User: The target is interleukin-1: MSFLEDSGVKMESEDWERDEPHGCSEDLARSPLEPGPSLTSISSAHSCPKVKALYPEKFSIHDQDHKVLVLDSDTLRAVPFKTYIRPEMFFVLASSLSSASKEKGSPILLAVCKGELCLCCEKDKRQSQPSLQLKKKKLTNLAAQKESARQPFIFYRTKVGSQNRLESAAHPGWFICTSCNSGEPVGVTNVLGKRKHTEFSFHRAETSPSEVSG
The starting nanobody is: EVQLVESGGGLVQPGGSLTLSCAASGFTVSKNTMAWYRQAPGKKRELVAYISKRGIIRYMDSVKGRFTISRDNAKNSVYLQMNSLRAEDTAVYYCAKLKPGGSLYADDPKAYWGQGTLVTVSS

Expert: All structures and binding effects here are model predictions, so experiments might show otherwise.

User: The first trial is N32Y/K53W/S103R. Binder N32 has no steady contact, K53 grazes target D74, and S103 hydrogen-bonds to target D72. Hypothetically, would this make binding worse or better?

Expert: Far worse, by prediction. No reliable binding pose emerges. Losing the D72 bond may contribute, but the three substitutions can't be separated.

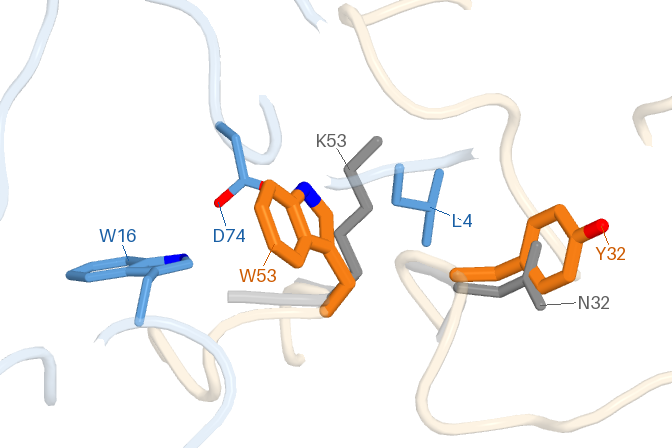
K53W and N32Y near target L4, W16 and D74, with old side chains gray, new ones orange and target residues blue. In every panel, a dashed line is a polar contact in that particular model; the description keeps to bonds found in a majority of the models.

User: Binder Y105 rests against target V70, D72 and I85. In your view, is Y105R a gain or a loss?

Expert: A predicted loss. Arginine only brushes target E5, D6 and S7. The binder shifts, gaining contacts with target R77, L117 and K136 but losing its Y50 hydrogen bonds and T33 packing. A charged side chain probably suits this largely hydrophobic patch poorly.

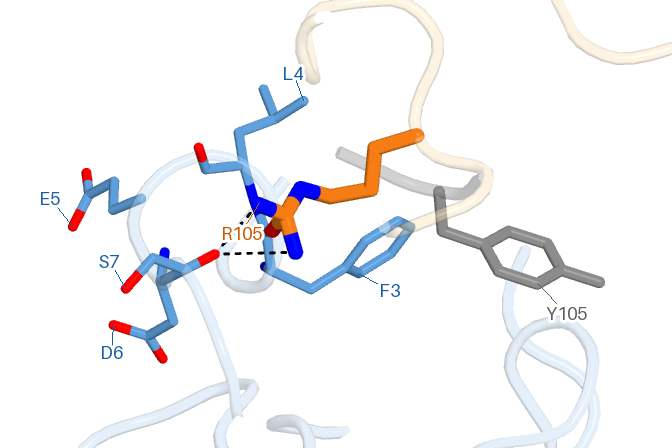
Y105R beside target E5, D6 and S7.

User: Binder Y50 hydrogen-bonds to the target backbone at L71 and S73, R54 touches target W16, D74 and L134, and S103 bonds to target D72. Is Y50R/R54K/S103I an upgrade?

Expert: No, a large predicted downgrade, with no dependable pose. Changing three hydrogen-bonding residues together may remove too many anchors.

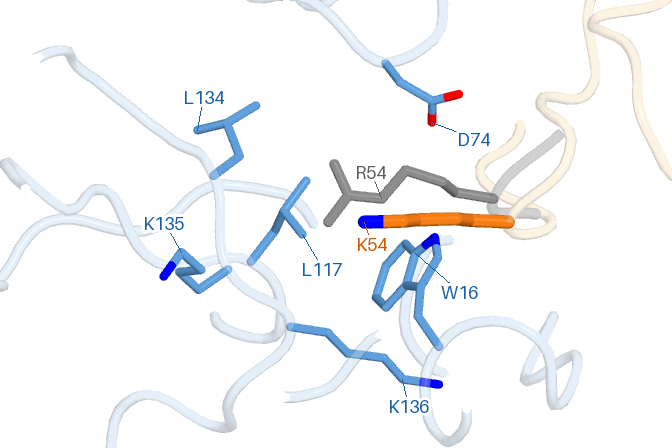
R54K near target W16, D74 and L134.

User: Binder I57 skims target C24, S25 and E26. What happens to binding with I57W?

Expert: It is expected to stay put, so the starting design remains the baseline. Tryptophan finds no lasting contact, which may explain why its bulk adds nothing. As the pose shifts, binder I56 trades target C113 for L117.

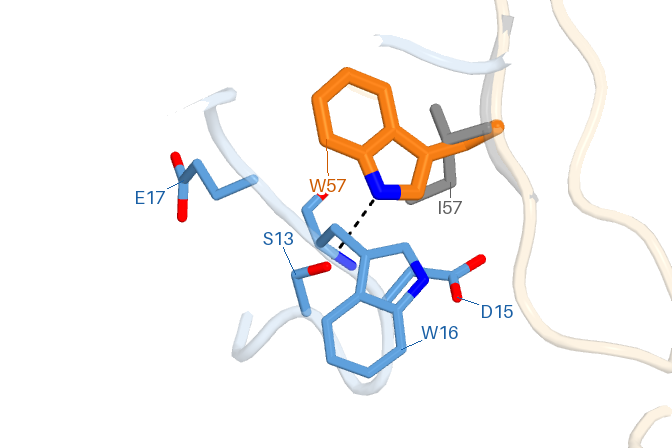
I57W with target S13, D15, W16 and E17.

User: Binder Y50 and S52 both touch target S73, S52 hydrogen-bonds to target D74, and Y59 lies against target E26. Would Y50W/S52R/Y59V make binding worse or better?

Expert: Much worse, as modelled. The binder can't be placed with confidence, and this trial alone can't show which substitution is responsible.

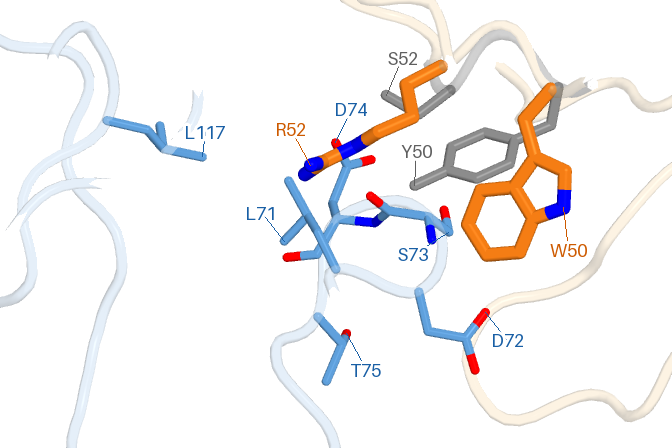
S52R and Y50W near target L71, S73 and D74.

User: Is Y50W alone a gain or a loss? It removes the binder hydroxyl that bonds to the target backbone at L71 and S73.

Expert: A predicted gain, and Y50W joins the baseline. Tryptophan lies against target L71, D72 and S73. Its broader ring probably offers enough packing to outweigh the lost hydrogen bonds.

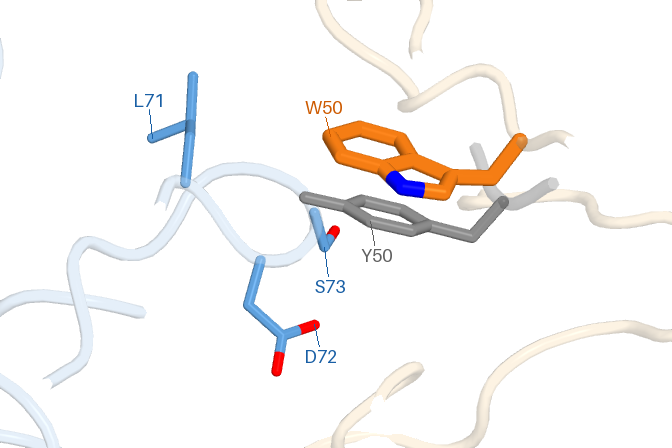
Y50W beside target L71, D72 and S73.

User: In this baseline, binder Y59 has no steady target contact. Is Y59R an upgrade?

Expert: No, more of a predicted sidegrade, and it isn't kept. Arginine just reaches target R86, and a shift separates binder K64 from target E26. Position 59 seems to contribute little directly.

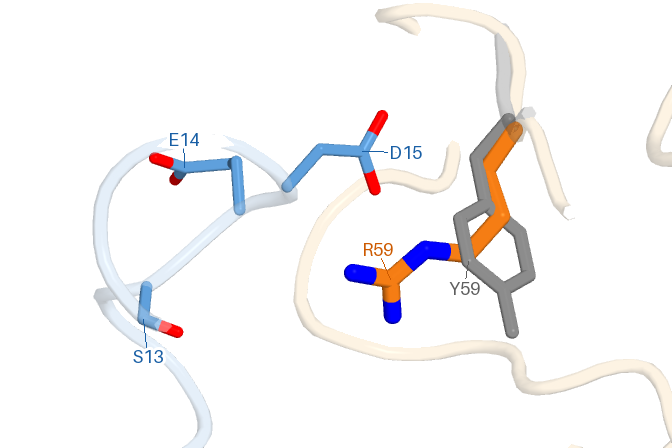
Y59R with target S13, E14 and D15.

User: Binder S52 sits against target S73 and hydrogen-bonds to D74. What happens with S52R alone?

Expert: Predicted binding drops sharply, leaving no credible pose. Despite the nearby acid, arginine is probably too long for this snug site. That could also account for the result with Y50W/S52R/Y59V.

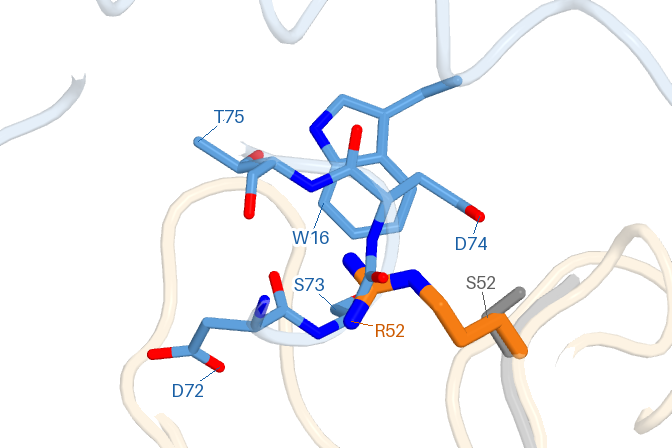
S52R near target S73, D74 and T75.

User: Binder Y105 now leans on target D72 and I85. Would Y105H make binding worse or better?

Expert: Far worse, according to the prediction, and the pose becomes uncertain. Histidine is smaller and more polar. Taken with Y105R, this suggests the site needs hydrophobic surface, and a ring alone isn't enough.

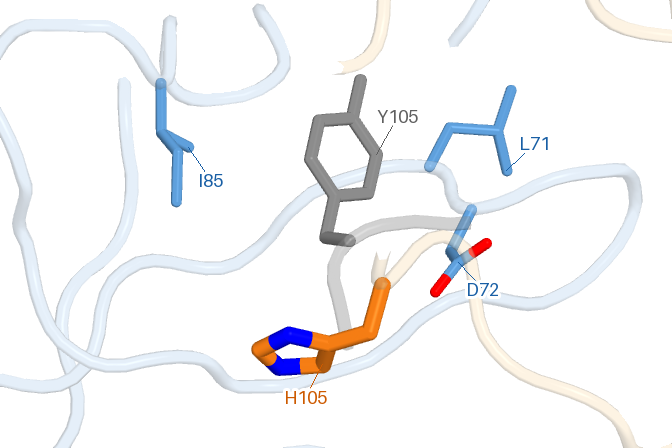
Y105H near target L71, D72 and I85.

User: Binder K53 only grazes target D74. Is K53E a gain or a loss?

Expert: Seemingly a heavy loss, with no reliable pose predicted. Glutamate likely meets repulsion from target D74 and nearby acidic residues. Charge can matter even where direct contact is slight.

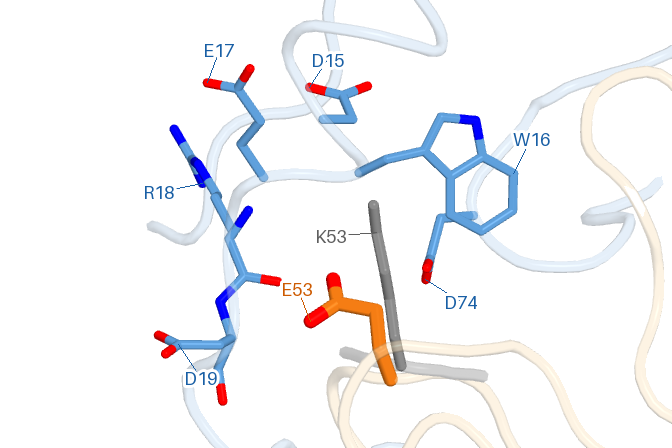
K53E near target D15, E17, D19 and D74.

User: Binder S52 contacts target S73 and D74, I57 now has a backbone hydrogen bond with target C24 and touches S25, and Y59 has no steady partner. Is S52N/I57R/Y59R an upgrade?

Expert: Yes, a predicted upgrade, and all three enter the baseline. N52 keeps serine's contacts and adds a hydrogen bond to the target's S73 backbone. R57 brushes target M11, W16, E17 and E20, while R59 sits near the like-charged target R86. The binder shifts, gaining contacts with target Y84 and R77 and losing some packing on C24, D72 and D74. The extra N52 bond may help, but no single substitution can be credited.

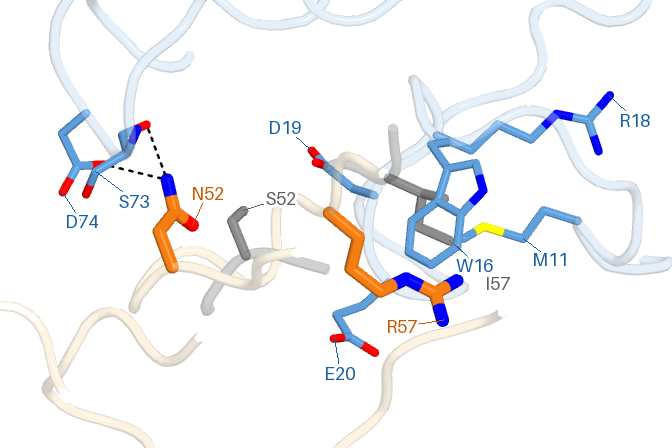
I57R and S52N with target M11, W16, E20, S73 and D74.

User: Binder W50 now presses against target L71 and S73. What happens on reverting it with W50Y?

Expert: Computed binding falls steeply, so tryptophan stays. Tyrosine recovers its bonds to the target's L71 and S73 backbone, but the pose moves and binder D61 loses its backbone bond with target Y84. Again, the larger ring appears more valuable than the hydroxyl.

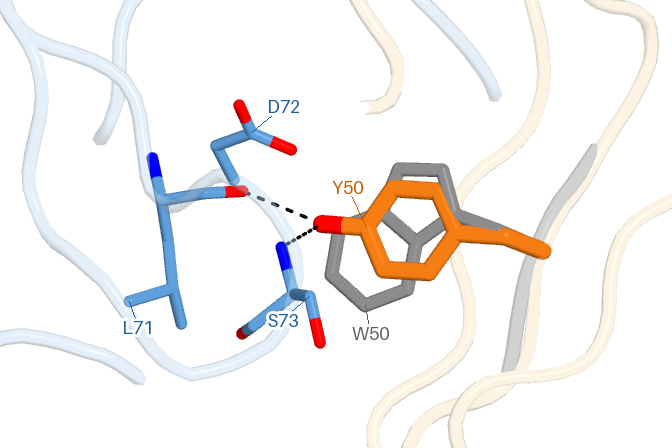
W50Y beside target L71, D72 and S73.

User: Binder R54 now forms a salt bridge with target D74. Would R54F make binding worse or better?

Expert: Better, as predicted, and R54F joins the baseline. Phenylalanine nestles against target D74, L117, L134 and K136, and its backbone hydrogen-bonds to K136. In the shifted pose, binder K53 takes over the D74 salt bridge, while binder N52 loses its bond to D74. The two leucines probably favor a nonpolar ring over a charged group.

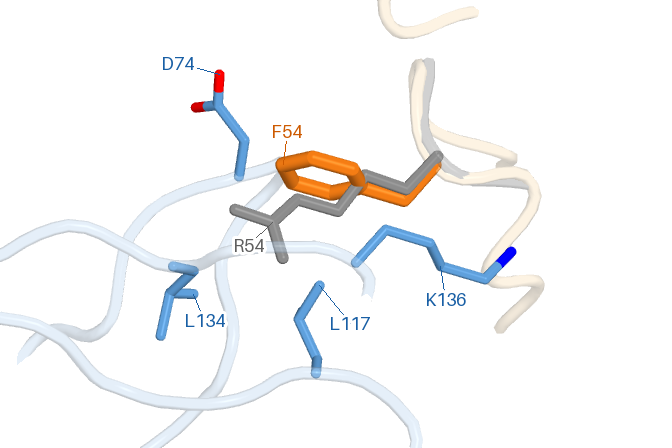
R54F among target D74, L117, L134 and K136.

User: Binder I56 touches target C113, L104 touches target S73 and bonds through its backbone to D72, and Y105 rests on target L4 and D72. Is I56L/L104Y/Y105L a gain or a loss?

Expert: Seemingly neither; the prediction is a wash, and the baseline stands. The pose shifts, with L56 meeting target E14 and W16, Y104 keeping leucine's contacts, and L105 meeting target F3, V70 and D72. Contacts form with target M11 and E17, but binder F54 loses its backbone bond. These hydrophobic swaps may each be tolerated, or their effects may cancel.

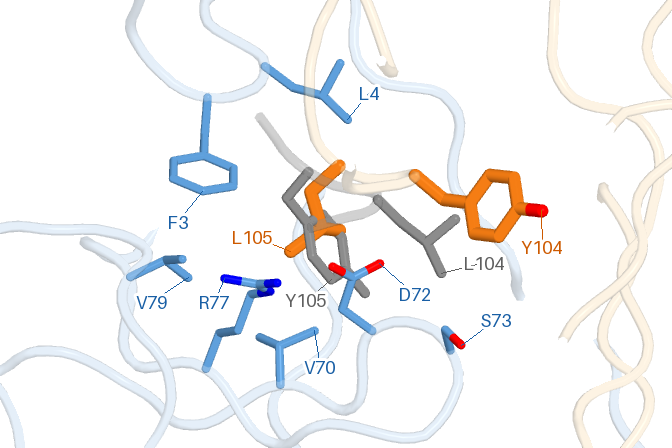
Y105L and L104Y with target F3, V70, D72 and S73.

User: Binder L104 still has its backbone bond to target D72 and its contact with S73. Is L104R an upgrade?

Expert: No, a predicted downgrade. The pose shifts, and arginine keeps the backbone bond while adding salt bridges to target E14 and D72 and a hydrogen bond to the L71 backbone. These contacts don't explain the loss, though burying a charge may cost more than they return.

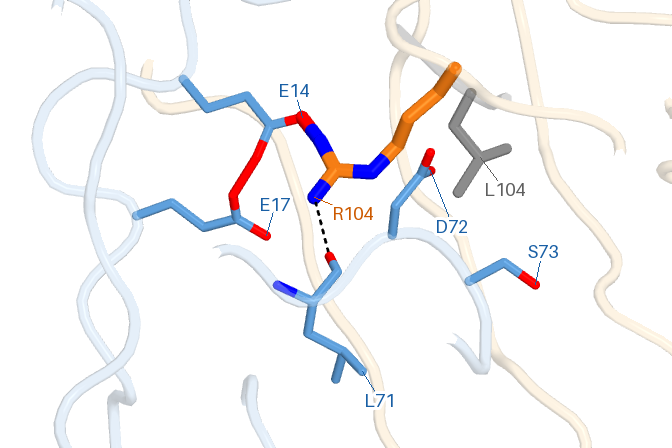
L104R with target E14, L71, D72 and S73.

User: Which design is best overall?

Expert: The one carrying Y50W/S52N/R54F/I57R/Y59R, all in CDR2. It has a confidently modelled interface and is predicted to bind far better than the start.

Its sequence is: EVQLVESGGGLVQPGGSLTLSCAASGFTVSKNTMAWYRQAPGKKRELVAWINKFGIRRRMDSVKGRFTISRDNAKNSVYLQMNSLRAEDTAVYYCAKLKPGGSLYADDPKAYWGQGTLVTVSS

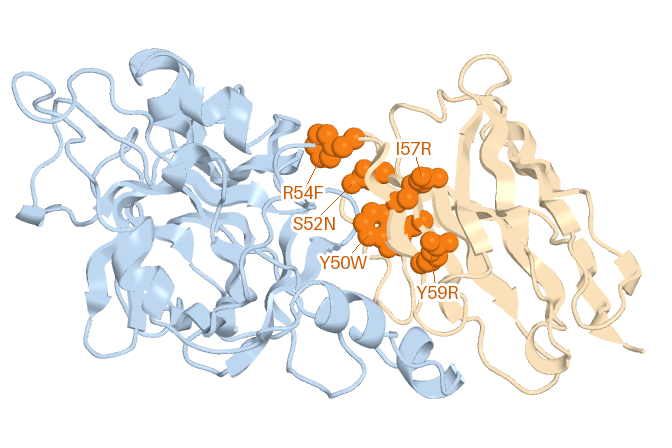
The final complex, with the target pale blue, the binder pale orange and side chains that differ from the start as orange spheres.

User: What does this target want from a binder?

Expert: The predictions favor a grip on target L71 through D74 by all three binder CDRs. In CDR2, that means tryptophan at 50 against target L71 and S73, a compact hydrogen-bonding residue at 52, a positive charge at 53 facing target D74, and phenylalanine at 54 against target L117 and L134. In CDR3, binder S103 and the backbone of 104 bond to target D72, and largely hydrophobic side chains such as leucine or tyrosine appear to suit 104 and 105. Binder T33 in CDR1 bonds to target S73, and binder R58 pairs with target E88, though no trial varies either.

The predictions disfavor returning to tyrosine at binder position 50, arginine at 52, 104 or 105, glutamate at 53, and histidine at 105. Although the site is acidic, shape and nonpolar packing seem to matter more than extra salt bridges.